Fitting an antibody Fv to a DUF4440 domain-containing protein

This site on a bacterial DUF4440 domain-containing protein poses a mixed chemical problem. Aromatic and aliphatic side chains lie among charged groups and polar loops, so a binder has to cover greasy surface while replacing the hydrogen bonds to water that it strips away. Every structure and change in binding described here is computed, and none is measured.

Target: MEPCLDTDPALLDVLETLRRLEPIFHRPEQGTRREDFERMTEADFWEVGASGQRYSRNYVLGVLDARHGHIGDAFWQTSDFRCQAIAPDNYLLTYTLAQSTRTTRRATIWRRTADGWKIVYHQGTVVAAT

Starting Fv: VH: QVQLQESGPGLVKPSETLSLTCTVSGFSLSRFLDHWVRQAPGKGLEWLGVINSLAKTLYNTPFTSRLTISVDTSKNQFSLKLSSVTAADTAVYYCARVAGDTLEHWGQGTLVTVSS VL: EIVLTQSPDFQSVTPKEKVTITCRASQSTYDDLHWYQQKPDQSPKLLIKHGSTLESGIPSRFSGSGSGTDFTLTINSLEAEDAATYYCQQAYDSLVTFGQGTKLEIK

Numbering is sequential along each chain. Antibody residues are marked heavy or light, and the parent is the best design so far.

1. The mutant has threonine in place of heavy Phe27, a CDR-H1 residue that only grazes target Thr130. The prediction is no real gain and no real loss, so the parent stays. Threonine makes no lasting contact, and heavy Val50 picks up target Ser100. The ring probably contributes little in this parent.

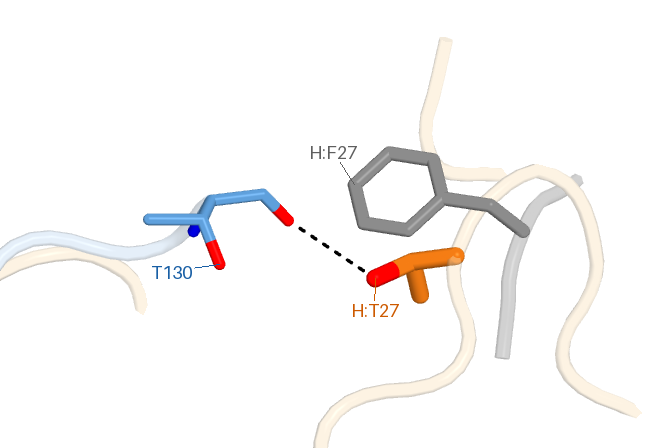
Threonine in place of heavy Phe27 near target Thr130, with the old side chain gray, the new one orange and the target blue. Each close-up shows one of several predicted models, with close polar atoms joined by dashes; a bond that most other predictions lack is treated as absent in the text.

2. In CDR-H2, aspartate goes in place of heavy Asn52 and arginine in place of heavy Lys56. The asparagine hydrogen-bonds to target Gln77, while the lysine bonds to the target's Ala74 backbone and lies against its Phe75 and Gln77. Predicted binding improves over the parent, and both substitutions carry forward. Aspartate only brushes target Phe75, but arginine keeps the packing and hydrogen-bonds to target Gln77 and the Phe75 backbone. Its guanidinium, rich in donors, plausibly explains the gain, though neither substitution is tested alone.

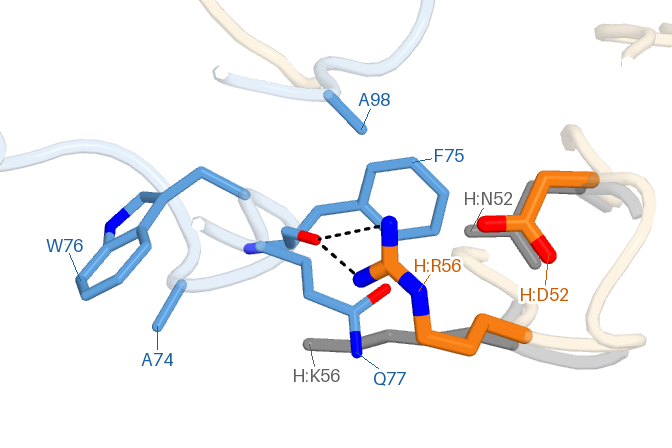
Aspartate in place of heavy Asn52 and arginine in place of heavy Lys56, with target Ala74, Phe75 and Gln77.

3. This mutant has lysine in place of heavy Arg56, which holds target Phe75 and Gln77, and phenylalanine in place of light Ser28 in CDR-L1, which hydrogen-bonds to target Tyr59 and touches Val63. The pair makes for a worse predicted binder and is dropped. Lysine still meets target Phe75 and bonds to the Trp76 backbone, but loses Gln77. Phenylalanine rests on target Tyr59 and Val63 without the serine's bond. Lost hydrogen bonds at either position could be responsible.

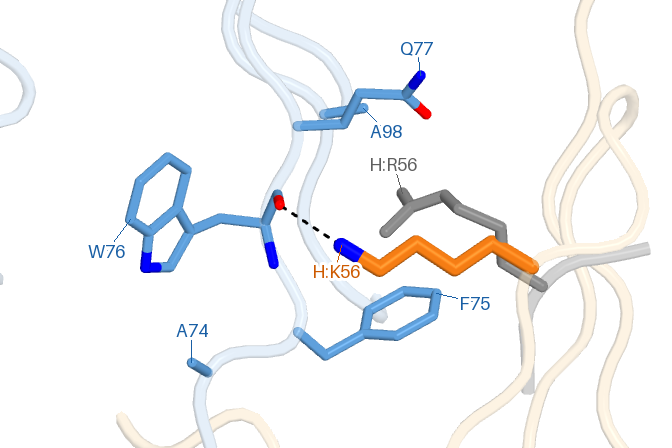
Lysine in place of heavy Arg56, with target Phe75, Trp76 and Gln77.

4. Isoleucine goes in place of light Ser94 in CDR-L3, whose backbone hydrogen-bonds to target Ser100. This variant is one to drop, with far worse predicted binding. The complex cannot be modelled reliably, so no new contacts explain the result. A branched hydrophobic side chain may fit poorly beside this polar loop.

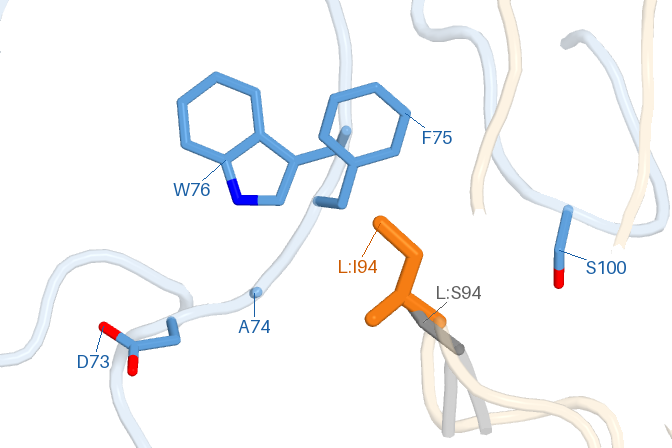
Isoleucine in place of light Ser94, with target Ala74, Phe75 and Ser100.

5. The substitution is tyrosine in place of heavy Val50, a CDR-H2 residue resting against target Phe75. Computed binding deteriorates sharply versus the parent, so valine stays. No dependable bound arrangement emerges. One guess is that the space beside the target's ring is too tight for another aromatic.

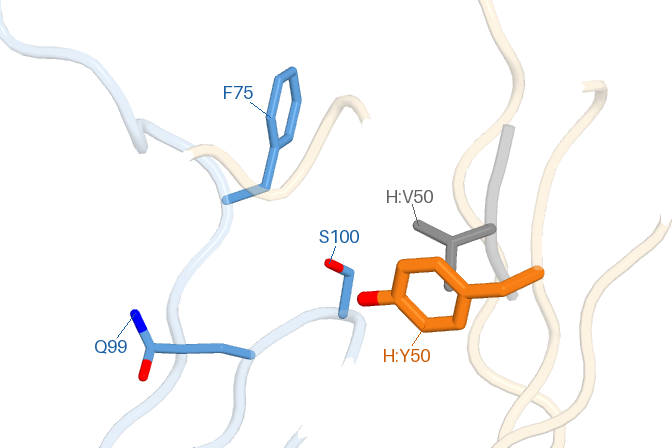
Tyrosine in place of heavy Val50, with target Phe75, Gln99 and Ser100.

6. Glycine goes in place of light Tyr30 in CDR-L1, which covers target Tyr55, Tyr59 and Val63. Against the target, this makes for a far worse predicted binder, and the parent stands. Glycine scarcely reaches target Tyr59 and Val63, and light Ser28 loses its bond to that tyrosine. New contacts from light Gln27 to target His70 and light Tyr92 to target Arg67 evidently do not compensate. The likely cost is uncovering a hydrophobic patch, perhaps with added loop flexibility.

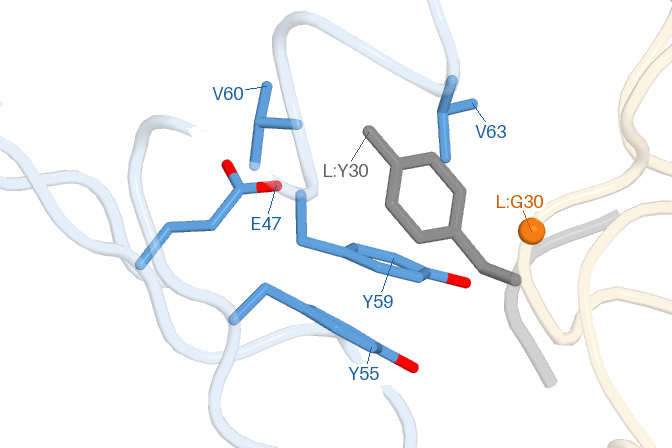
Glycine in place of light Tyr30, with target Tyr55, Tyr59 and Val63.

7. Here asparagine stands in place of heavy Arg56, the partner of target Phe75 and Gln77, and leucine in place of light Tyr30, over the Tyr55, Tyr59 and Val63 patch of the target. The variant is expected to bind worse and is discarded. Both new residues touch the same partners, but the arginine's hydrogen bonds vanish, as does the contact of heavy Leu58 with target Asp73. Asparagine may be too short, or leucine a poor substitute for a flat ring; the effects are not separated.

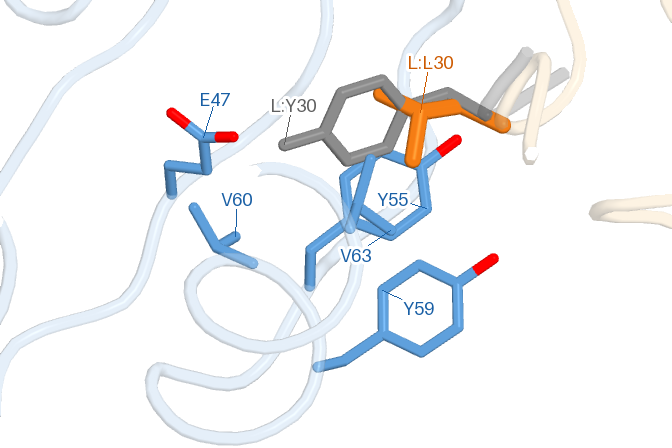
Leucine in place of light Tyr30, with target Tyr55, Tyr59 and Val63.

8. Phenylalanine goes in place of light Tyr92 in CDR-L3, which in this parent only skims target Val63 and Arg67. Modelled binding deteriorates, so tyrosine is retained. The new ring settles on target Val63, and hydrogen bonds appear elsewhere, but light Asp31 loses its bond to target Tyr55 and light Asp32 its salt bridge to target Arg102. Removing the hydroxyl seems to shift how the light chain sits.

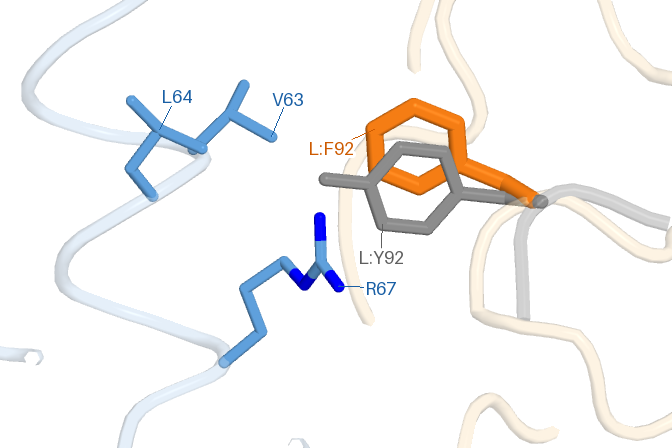
Phenylalanine in place of light Tyr92, with target Val63, Leu64 and Arg67.

9. CDR-H1 receives aspartate in place of heavy Arg31, which sits near the like charge of target Arg105, and asparagine in place of heavy His35, which hydrogen-bonds to the target's Ser100 backbone. Together they make for a worse predicted binder, and neither is kept. Neither new residue holds a stable contact. Losing the histidine's bond may outweigh any relief of charge repulsion.

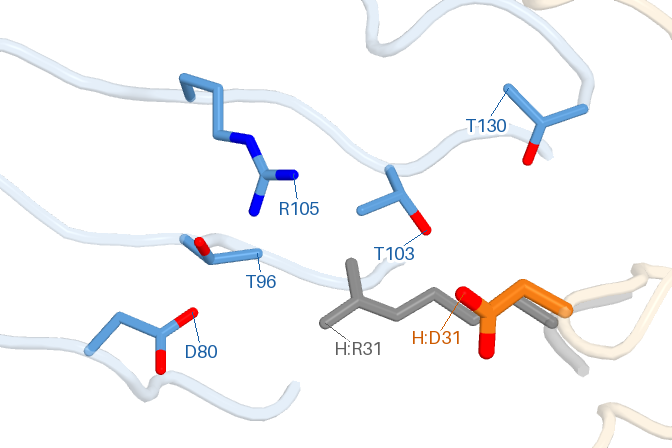
Aspartate in place of heavy Arg31, with target Asp80, Thr103 and Arg105.

10. The mutant carries phenylalanine in place of heavy Arg56, which bonds to target Phe75 and Gln77, and isoleucine in place of light Tyr30, on the target's tyrosine-rich patch. It is another to drop, computed to bind far worse. Phenylalanine keeps only nonbonded packing with target Gln77. Isoleucine still reaches the patch, but light Ser28 loses its bond to target Tyr59. As in mutant 7, hydrophobic contact apparently cannot replace what the original pair provides.

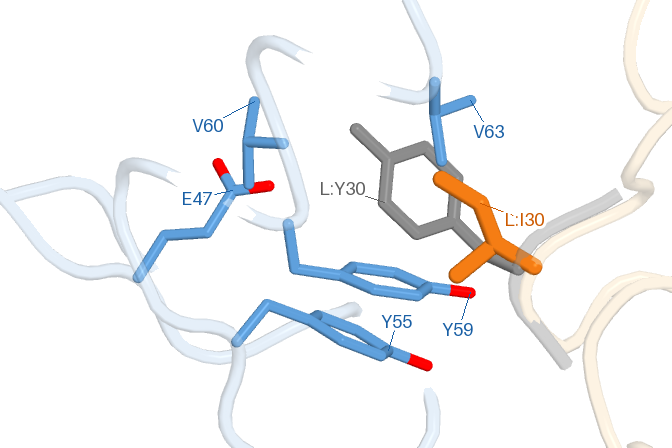
Isoleucine in place of light Tyr30, with target Tyr55, Tyr59 and Val63.

11. Arginine goes in place of both heavy Thr102, a CDR-H3 residue in glancing contact with target Thr101, and light Ser94, whose backbone bonds to target Ser100. Predicted binding falls far below that of the parent, which stays. There is no trustworthy model of the contacts. Added bulk, or positive charge near target Arg102, could be at fault.

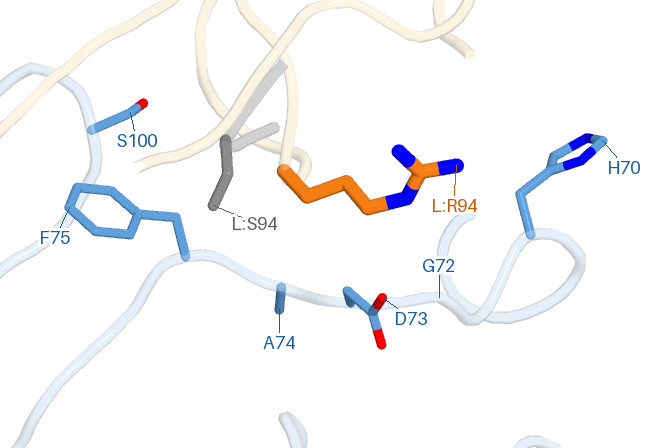
Arginine in place of light Ser94, with target Asp73, Phe75 and Ser100.

12. This mutant has glycine in place of heavy Leu58 in CDR-H2, which lies against target Asp73 and Phe75, and aspartate in place of heavy Gly100 in CDR-H3, which lightly meets target Thr101, Arg102, Val126 and Val127. These make for a worse binder in the prediction and are left behind. Aspartate hydrogen-bonds to the target's Ala129 backbone, but glycine hardly reaches its Phe75, and light Asp31 loses its bond to target Tyr55. The new bond probably does not repay those losses.

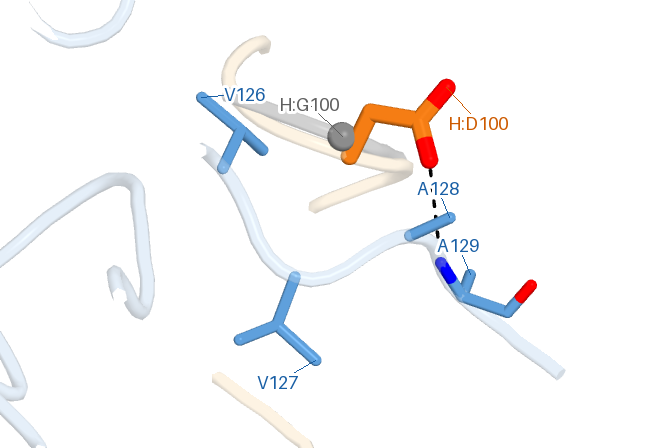
Aspartate in place of heavy Gly100, with target Val126 through Ala129.

13. Asparagine goes in place of heavy Arg31, near target Arg105, and aspartate in place of light Ser94, backbone-bonded to target Ser100. The variant is a keeper, predicted to bind better, and becomes the parent. Asparagine makes no steady contact but removes the like charge. Aspartate keeps the backbone bond, adds bonds to the side chain and backbone of target Ser100, and fits against target Phe75 and Gln99. A short acceptor appears to suit this loop, though either substitution could supply the gain.

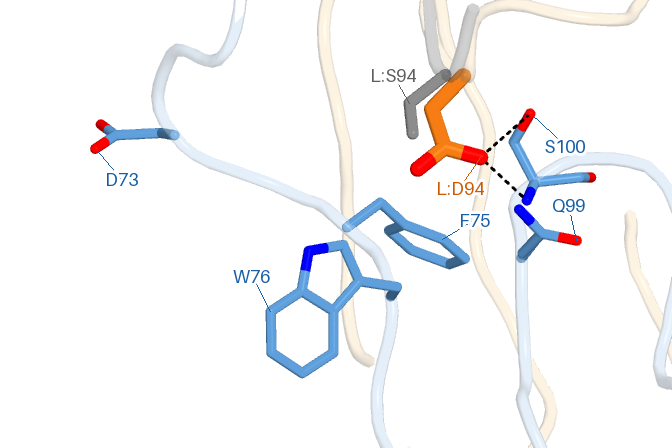
Aspartate in place of light Ser94, with target Phe75, Gln99 and Ser100.

14. The substitution is isoleucine in place of light Ala91, a CDR-L3 residue touching target Thr101. Modelled binding improves over the parent, and isoleucine carries forward. It reaches both target Thr101 and Arg102, while heavy Asp101 gains a salt bridge to that arginine and light Tyr92 closes on target Val63 and Arg67. In exchange, heavy His35 and Arg56 lose their bonds to the target backbone, and heavy Val50 leaves target Phe75. Filling spare room seems to be worth that rearrangement.

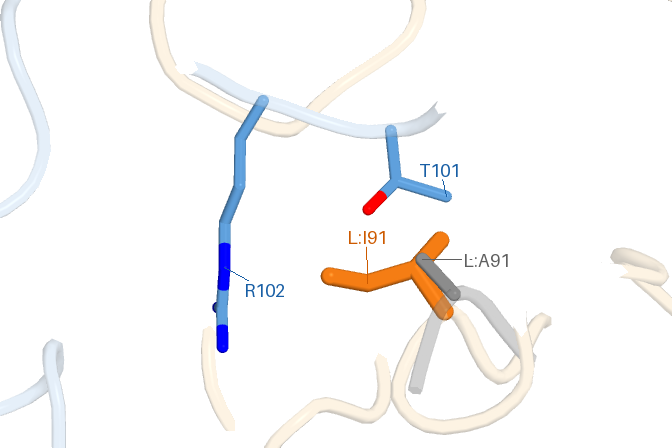
Isoleucine in place of light Ala91, with target Thr101 and Arg102.

15. Isoleucine goes in place of heavy Arg56, now lying on target Phe75 and bonded to Gln77, and aspartate in place of heavy Gly100, which skirts target Thr101, Arg102 and Val126 through Ala129. The combination makes for a far worse predicted binder and is rejected. The model is too uncertain to assign contacts. Losing the arginine's donors or crowding CDR-H3 are both plausible causes.

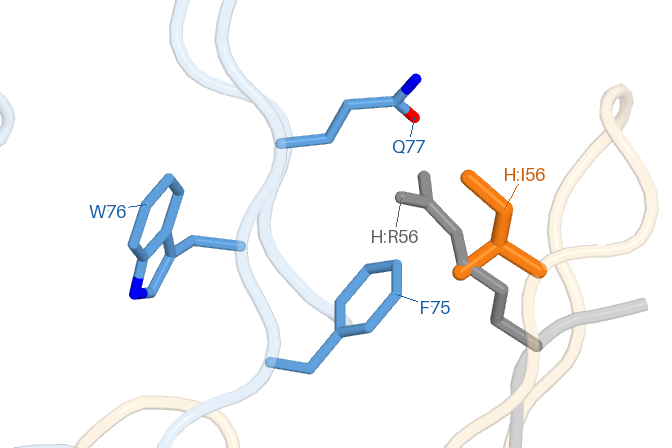
Isoleucine in place of heavy Arg56, with target Phe75, Trp76 and Gln77.

The best design overall is mutant 14, carrying heavy Asn31, Asp52 and Arg56 with light Ile91 and Asp94. It is predicted to bind far better than the start, and its interface is modelled with confidence.

Final Fv: VH: QVQLQESGPGLVKPSETLSLTCTVSGFSLSNFLDHWVRQAPGKGLEWLGVIDSLARTLYNTPFTSRLTISVDTSKNQFSLKLSSVTAADTAVYYCARVAGDTLEHWGQGTLVTVSS VL: EIVLTQSPDFQSVTPKEKVTITCRASQSTYDDLHWYQQKPDQSPKLLIKHGSTLESGIPSRFSGSGSGTDFTLTINSLEAEDAATYYCQQIYDDLVTFGQGTKLEIK

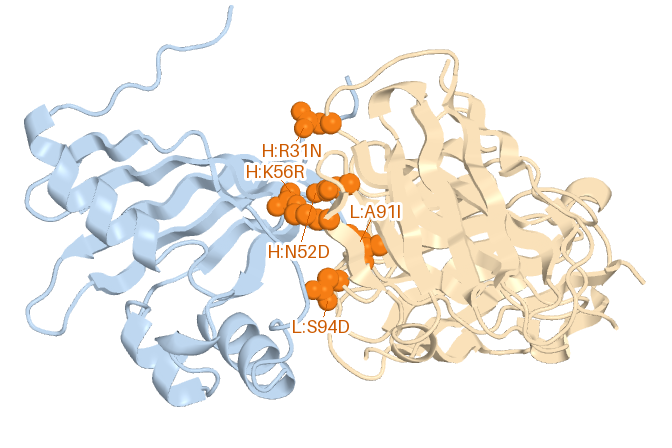
The final complex, with the target pale blue, the binder pale orange and side chains that differ from the start as orange spheres.

The predictions favor surrounding target Thr101 and Arg102 with aliphatic packing from heavy Leu33 and light Ile91, while heavy Asp101 and light Asp32 pair with the arginine's charge. Light Asp93 does the same for target Arg67. Over target Tyr55, Tyr59 and Val63, they favor the ring of light Tyr30, flanked by hydrogen bonds from light Ser28 and Asp31, with light Tyr92 keeping its hydroxyl.

At target Phe75 and Gln77, the preference is for a long hydrogen-bond donor, heavy Arg56, although every replacement for it comes with a second substitution. Light position 94 appears to want a short polar side chain; its aspartate ends up bonded to the backbone of target Ala74 instead of Ser100, so the exact partner can shift.

The predictions argue against a large ring at heavy position 50, isoleucine or probably arginine at light position 94, and stripping the side chain from light Tyr30. Paired substitutions also suggest, less firmly, leaving heavy His35, Leu58 and Gly100 alone.